# Design review of a minibinder against a lytic cellulose monooxygenase

The target was a lytic cellulose monooxygenase (C4-dehydrogenating) from Dikarya.

Target sequence: MHLSSVALGLGLAASVAQGHYVYPGLTSGSVRTPAWTHVRRTVDMYNMAPVQDVTTTAIRCNVDPAFSTKEILTVQAGTEVGFWMQSGISHTGPLFFYLAKVPAGQTAATWDGSGSVWFKIYEEKANTGGSVSWPNAGTSNPKVTLPKSLPNGDYLLRVEHIAMHGAYTLNGAQHYLACGQITVTGGGSGTPGPLVSFPGAYKPTDPGILYNMYASDKTYINPGPKIWLG

Starting binder: SMKEELERLKKELEEMKKNGATGKEKKEFYEKFKKVMEKLGLSQQLDNQMEILGIEPEEMDEQMYKYFMWMIEQLLAQQ

Predicted starting complex, target first:
């Protein structure tokens, strides 16, 4: 059935929310934090616009500079932490989680995440046995288990889903990302790495960013650093 | 008519941005907008969006202003 592009008030508002997404808060067990109290409010969250230019500071946490997110969630290493969404991930593409350890003298609520400080803790393998797909399809609570050996302290937790439906053109990939503020306890003596910067880790021409999901060769190469498994 | 109500809300919001608004004026605008959304059967969608916006109506900031303007324009396009 073809819907008129603007004829359905109820349908239009729901369609915008379903087509774009944000991650307003964190989850840990039964905890679900209020919007933007523990996740940094993103720039164009009113229409849930993605980041497309991977060379700007927006690719790090897409932070709205006019809004201050003040709370930090204490989580235990080896447990799941996630983000809630009102709608689900509706576009095809990979899901990633990164961490950056907050340096001495700052907290997860004050630090901007600059420098070569980010390491990847979650990535997925594309299913290429037909139309390309990823395991995250339809989730409204993307989550990751924190490695048990993760050193204790404050971290920024970066969730990212890259929608690939337009990624066959330069800057056509849509990066839906946000950064949560956490304190990790109960961890260990691991040495996270490789470390990268945002911006820096991604180039617009990386094969995992400039990618034609409609091509016969569906081979997908994850962008960014190798995953740290703990 | 609904079109006339939406056009009045649009003008009110434009004047609030142009001239500035008190928290009281922002809250009064929100209550009018909420009644319009209720008439349209969109109360649950509005509640969900207010959760995403994450601030109270009387503290309306630029992103909340953009949301109300964008929503009014979408609804007007359907009238």
């Amino acid at each position: 059935m073809h819907l008129s592009s603007v004829a359905l008030g109820l349908g239009l508002a729901a369609s915008v929310a379903q087509g774009h997404y944000v991650y307003p808060g964190l989850t840990s067990g039964s905890v679900r934090t209020p919007a933007w109290t523990h996740v940094r409010r993103t720039v164009d969250m009113y229409n849930m616009a993605p980041v497309q230019d991977v060379t700007t500071t927006a690719i790090r946490c897409n932070v709205d500079p006019a809004f201050s997110t003040k709370e930090i969630l204490t989580v235990q290493a080896g447990t799941e932490v996630g983000f809630w969404m009102q709608s689900g991930i509706s576009h095809t593409g990979p899901l990633f989680f990164y961490l950056a350890k907050v340096p001495a003298g700052q907290t997860a609520a004050t630090w901007d995440g600059s420098g070569s400080v980010w390491f990847k803790i979650y990535e997925e393998k594309a299913n290429t046995g037909g139309s390309v797909s990823w395991p995250n399809a339809g989730t409204s609570n993307p989550k990751v288990t924190l490695p048990k050996s993760l050193p204790n302290g404050d971290y920024l937790l970066r969730v990212e889903h890259i929608a690939m439906h337009g990624a066959y053109t330069l800057n056509g990939a849509q990066h839906y990302l946000a950064c949560g503020q956490i304190t990790v306890t109960g961890g260990g003596s691991g040495t996270p790495g490789p470390l990268v910067s945002f911006p820096g880790a991604y180039k617009p021409t990386d094969p995992g960013i400039l990618y034609n999901m409609y091509a016969s060769d569906k081979t997908y190469i994850n962008p960014g650093p190798k995953i740290w498994l703990g | 008519s609904m079109k006339e109500e939406l056009e009045r809300l649009k003008k009110e919001l434009e004047e609030m941005k142009k001239n500035g608004a008190t928290g009281k004026e922002k809250k009064e605008f929100y209550e009018k907008f909420k009644k319009v959304m209720e008439k349209l059967g969109l109360s649950q969608q509005l509640d969900n969006q207010m959760e995403i916006l994450g601030i109270e109506p009387e503290e309306m900031d630029e992103q909340m202003y953009k949301y109300f303007m964008w929503m009014i324009e979408q609804l007007l396009a359907q009238q």

All structures and binding outcomes described here were predicted by computation, and none was observed experimentally.

1. The first round changed binder Trp70, which rested against target Val16, to Met. This amounted to a large predicted downgrade to binding. No reliable bound arrangement emerged, suggesting that the starting sequence depended on the bulky ring, and the change was dropped.

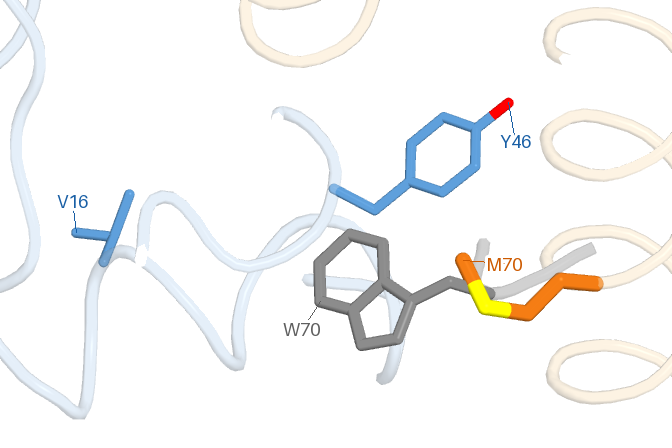
Trp70 to Met, with the old side chain gray, the new one orange, and target Val16 and Tyr46 blue. Dashes in these pictures mark polar contacts in a single prediction; the text goes by what most predictions agree on, which may be fewer bonds.

2. Binder Glu51 went to Asp, Ile52 to Leu and Gln63 to Val. Glu51 had formed a salt bridge with target Arg32, Ile52 had touched target Met48 and Gln86, and Gln63 had hydrogen-bonded to target Asp64 and the backbone of Thr42, Met45 and Tyr46. Modelled with the target, the variant seemed a far weaker binder and was discarded. It could not be placed with confidence. Valine's lack of side-chain hydrogen bonds may have contributed, but no change was isolated.

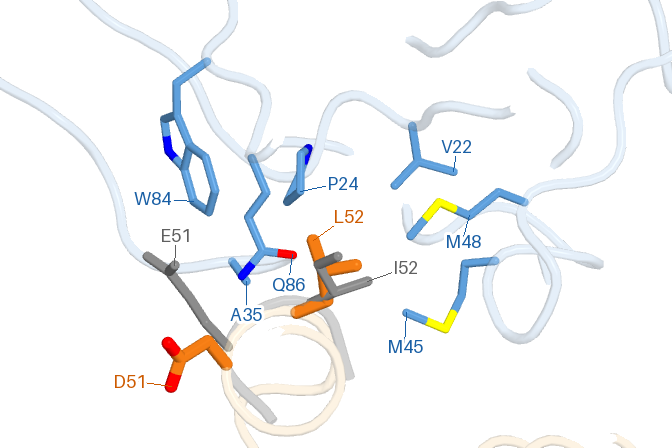
Ile52 to Leu and Glu51 to Asp, near target Pro24, Met45, Met48, Trp84 and Gln86.

3. Binder Met71, lying against target Ala13, became Glu. The bottom line was essentially unaffected predicted binding, and the parent sequence stayed. Glu71 made no lasting contact, so the methionine's packing had probably been worth little.

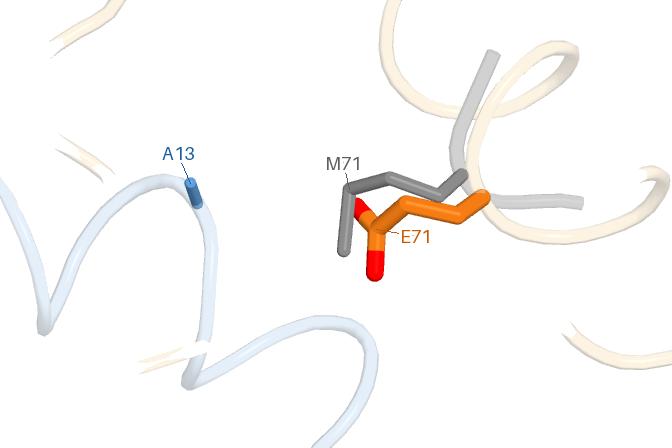
Met71 to Glu, beside target Ala13.

4. Binder Asn48 went to Lys, Leu75 to Asn and Gln78 to Phe. Asn48 had touched target Gln86, Gln78 had touched target Leu8 and Leu12, and Leu75 had no consistent partner. Per the model, the set probably impaired recognition severely, and it was dropped. The complex was too uncertain to show which change was responsible.

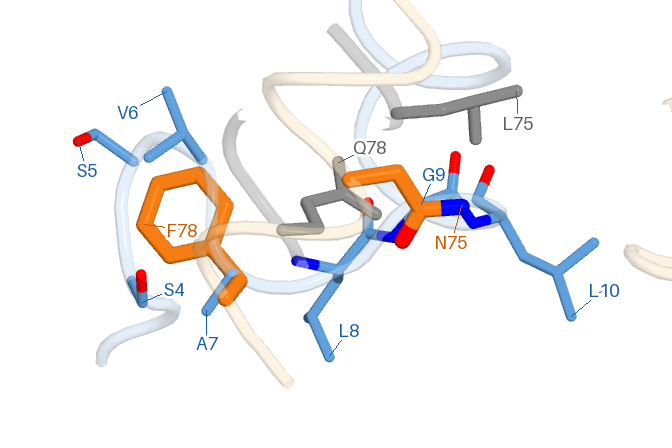
Gln78 to Phe and Leu75 to Asn, overlaid on the parent pose beside target Ser4 through Leu10.

5. Binder Gln74, which leaned on target Leu12, became Ile. Carrying this change, the binder was predicted to be far weaker than the parent sequence, which was retained. No dependable pose remained to explain why a hydrophobic residue fared so poorly beside a leucine.

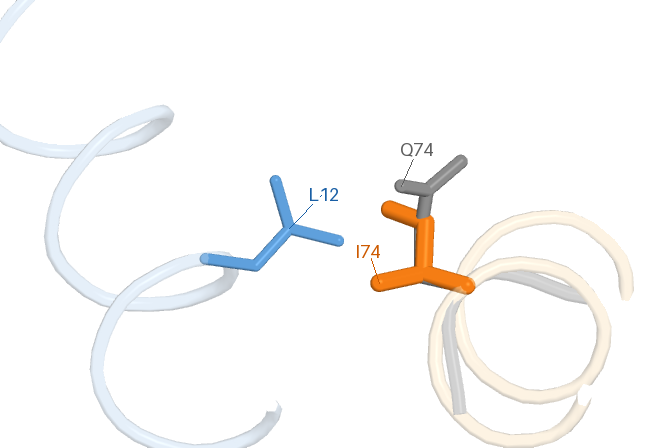
Gln74 to Ile, overlaid on the parent pose beside target Leu12.

6. Binder Asn48 went to Gln, Lys66 to Leu and Gln78 to Phe. On the target, the first had touched Gln86, the second Tyr46, and the third Leu8 and Leu12. In this model, the changes appeared to leave the binder much worse at binding, and none was kept. Its placement was unresolved. Phe78 was a suspect, being shared with round 4, but both rounds also altered position 48.

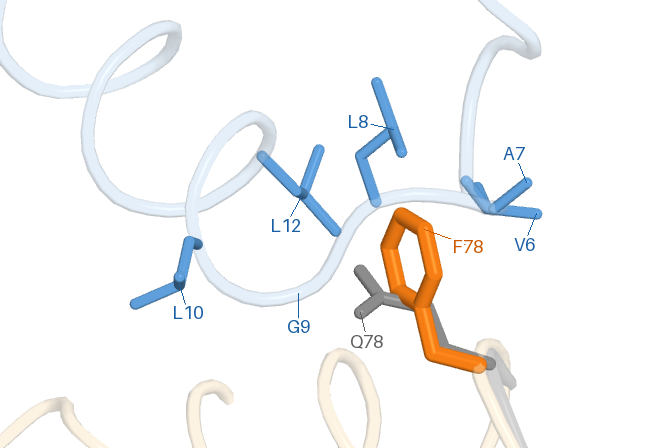
Gln78 to Phe, overlaid on the parent pose near target Leu8, Leu10 and Leu12.

7. Binder Glu51 became Gln. The glutamate had paired with target Arg32, rested on Trp84 and hydrogen-bonded to Gln86. The change was best read as a predicted downgrade to binding and was rejected. Gln51 kept the hydrogen bond but lost the salt bridge and packing. Since the side chains are similar in size, the negative charge probably mattered.

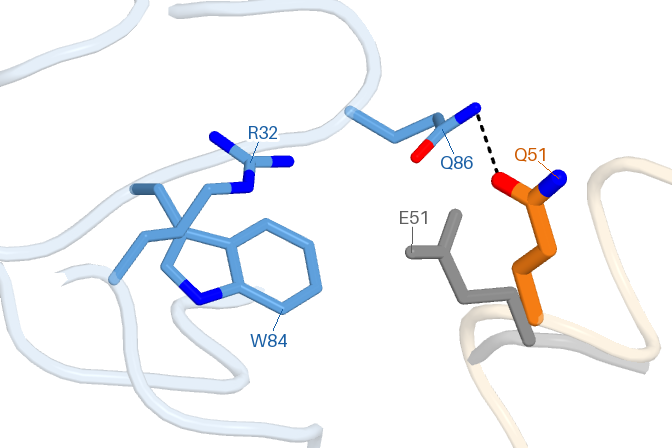
Glu51 to Gln, with target Arg32, Trp84 and Gln86.

8. Binder Gln49, which only grazed target Ala17 and Met48, became Val. The modelled variant was seemingly a weaker binder and was set aside. Val49 met target Leu12 in a shifted pose. Binder Tyr67 gained target Tyr46, binder Trp70 moved from target Val16 to Leu10 and Gly11, and binder Asn48 lost target Gln86. The new packing apparently did not repay the displacement.

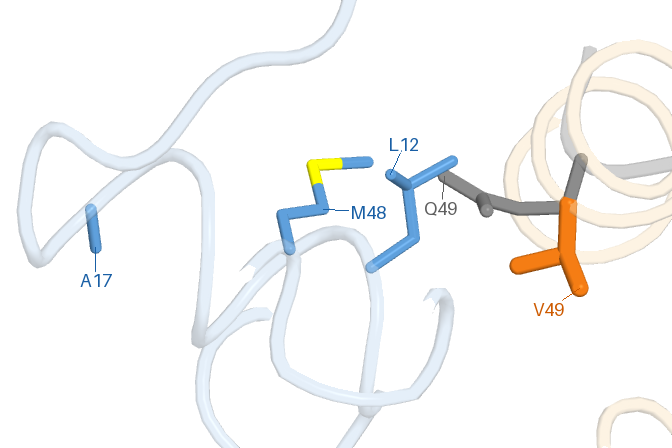
Gln49 to Val, with target Leu12, Ala17 and Met48.

9. Binder Gly54, a loop residue in faint contact with target Ala35 and Trp36, became Met. The net result was poorer predicted binding, so glycine stayed. No trustworthy pose was found; the loop may have needed glycine's small size or backbone freedom.

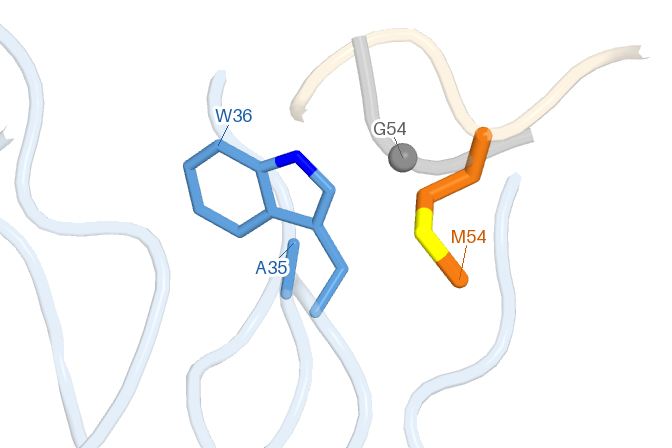
Gly54 to Met, beside target Ala35 and Trp36.

10. Binder Leu53 went to Phe, Tyr67 to Trp and Met71 to Glu. Leu53 had touched target Met45, Tyr67 had brushed target Tyr46, and Met71 had touched target Ala13. Per the model, the combination probably enhanced recognition, and it became the parent sequence. Phe53 stayed on Met45, Trp67 packed against Tyr46, and Glu71 hydrogen-bonded to the backbone of target Ala14. Binder Ile52 gained target Pro24 and Met45, while binder Trp70 traded target Val16 for Ser15. Larger aromatic rings plausibly filled the interface better, given that Glu71 alone had been neutral, but no single change could be credited.

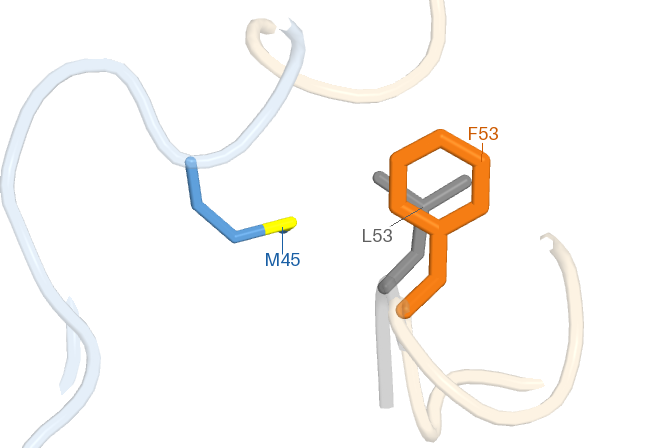
Leu53 to Phe, beside target Met45.

11. Binder Ile55, a loop residue resting on target Phe67, became Gly. With this change, the binder was expected to bind about as well as the parent sequence, which was kept. The contact disappeared, implying that it had contributed little.

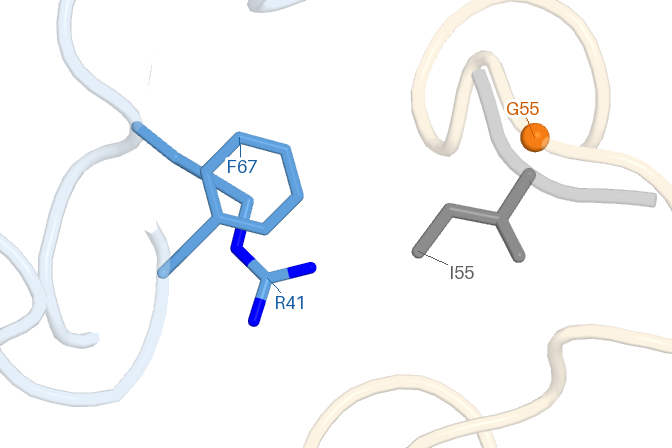
Ile55 to Gly, with target Arg41 and Phe67.

12. Binder Glu51 went to Ser, Phe53 to Tyr and Gln63 to Tyr. Glu51 had engaged target Arg32, Trp84 and Gln86, Phe53 had touched target Met45, and Gln63 had hydrogen-bonded to the target backbone at Met45 and Tyr46. In this model, the set appeared to leave binding far worse, and it was abandoned. No convincing complex formed. Losing the charge probably hurt, as in round 7, though either tyrosine could have added to the damage.

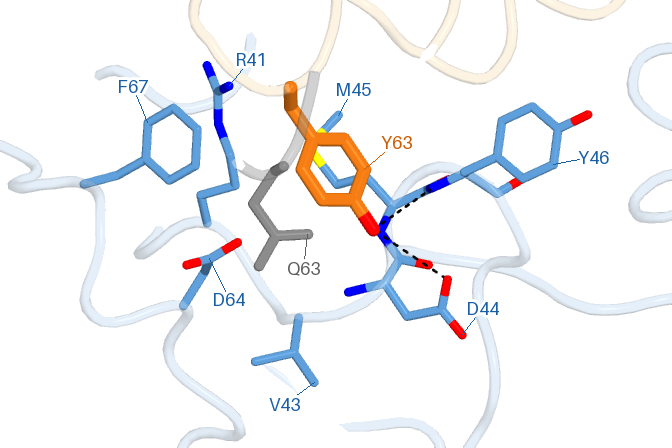
Gln63 to Tyr, among target Arg41, Asp44, Met45, Tyr46 and Asp64.

13. Binder Trp70, now lying against target Ala14, Ser15, Gln18 and Asn47, was again changed to Met. This counted as a predicted upgrade to binding and was carried forward. Met70 kept target Asn47 and reached Tyr46. The contrast with round 1 pointed to the changes from round 10: perhaps, with Trp67 supplying bulk nearby, a flexible chain could settle against the same target loop.

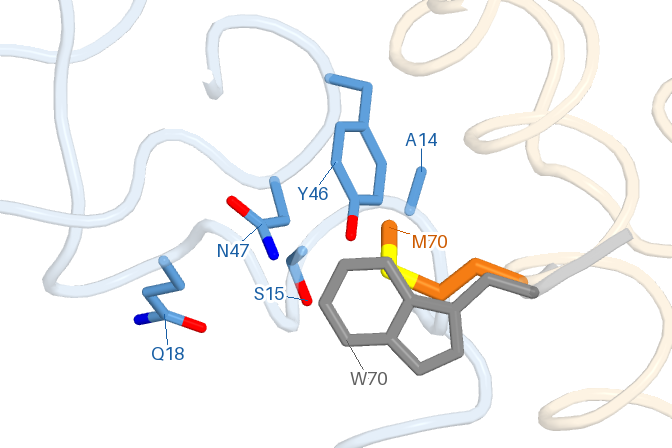
Trp70 to Met, with target Ala14, Ser15, Gln18, Tyr46 and Asn47.

14. Binder Leu42 went to Val, Glu51 to Asp and Asp61 to Leu. Leu42 had touched target Gly11, while Glu51 and Asp61 had formed salt bridges with target Arg32 and Arg41, respectively. In the modelled complex, the variant seemed a far weaker binder, and it was dropped. Its position was uncertain. Shortening one acid and removing the other may have broken both bridges, although the effects were not separated.

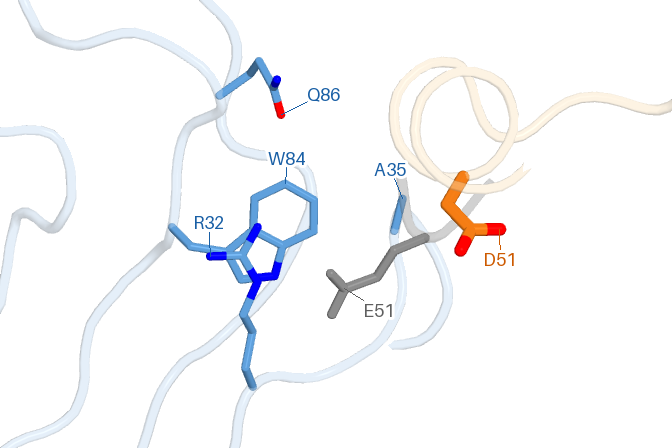
Glu51 to Asp, with target Arg32, Ala35, Trp84 and Gln86.

15. Binder Glu71, which touched target Ala13 and Ala14 and hydrogen-bonded to the latter's backbone, became Leu. The bottom line was much poorer predicted binding, so Glu71 stayed. Leu71 met target Leu12 and the binder shifted. Its Gln78 gained target Leu8, but its Ile52 lost target Pro24 and Met45, and its Gln63 lost target Arg41. As Met had been tolerated here earlier, the likelier problem was this displacement rather than hydrophobicity itself.

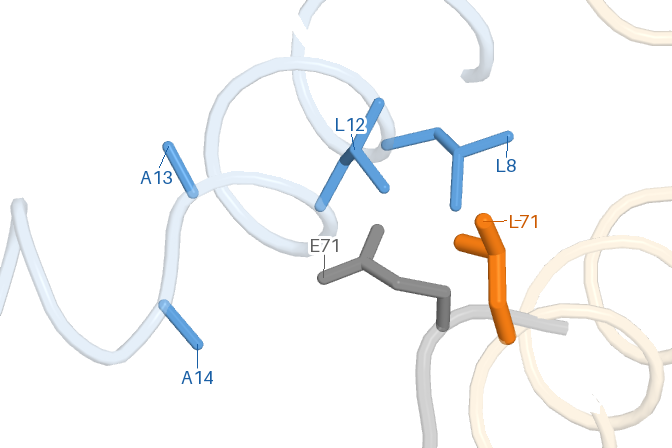
Glu71 to Leu, with target Leu8, Leu12, Ala13 and Ala14.

16. Binder Ile55, still against target Phe67, became Leu. Per the model, this probably enhanced recognition, and it was adopted. Leu55 only skimmed target Arg41 and Phe67, so the contacts did not explain the gain.

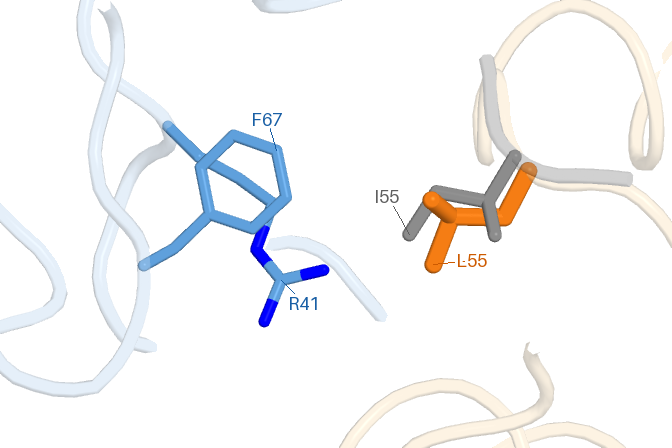
Ile55 to Leu, with target Arg41 and Phe67.

The best design came from round 16 and was predicted to bind far better than the start, with a confidently modelled interface. It carried Leu53 to Phe, Ile55 to Leu, Tyr67 to Trp, Trp70 to Met and Met71 to Glu.

Final binder: SMKEELERLKKELEEMKKNGATGKEKKEFYEKFKKVMEKLGLSQQLDNQMEIFGLEPEEMDEQMYKWFMMEIEQLLAQQ

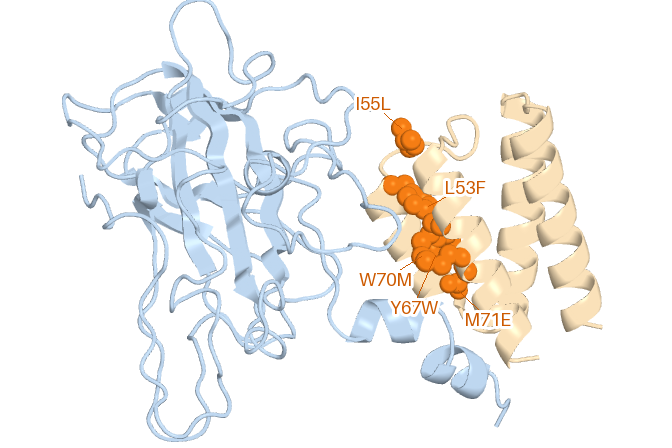
The final complex, with the target pale blue, the binder pale orange and the side chains that differ from the start as orange spheres.

The predictions favored a binder centred on the target loop from Arg41 to Met48. Binder Gln63 offered an amide to that loop's backbone, hydrophobic Ile52 and Phe53 covered target Met45, and binder Lys66, Trp67 and Met70 gathered around target Tyr46. Acidic side chains met the target's arginines, Glu51 with Arg32 and Asp61 with Arg41, though only the charge at 51 was tested alone. The binder's own loop did best with Gly54 and Leu55, and Met70 was favored only once Phe53, Trp67 and Glu71 were present. Glu was preferred to Leu at 71, although it was not among the final design's steady contacts.

The predictions disfavored neutralizing binder Glu51, putting Met at 54, and every combination that replaced Gln63 or Asn48. They also went against branched hydrophobic residues near target Leu12: Val49, Leu71 and Ile74 each weakened the binder's predicted binding, and each shifted its pose or left it uncertain.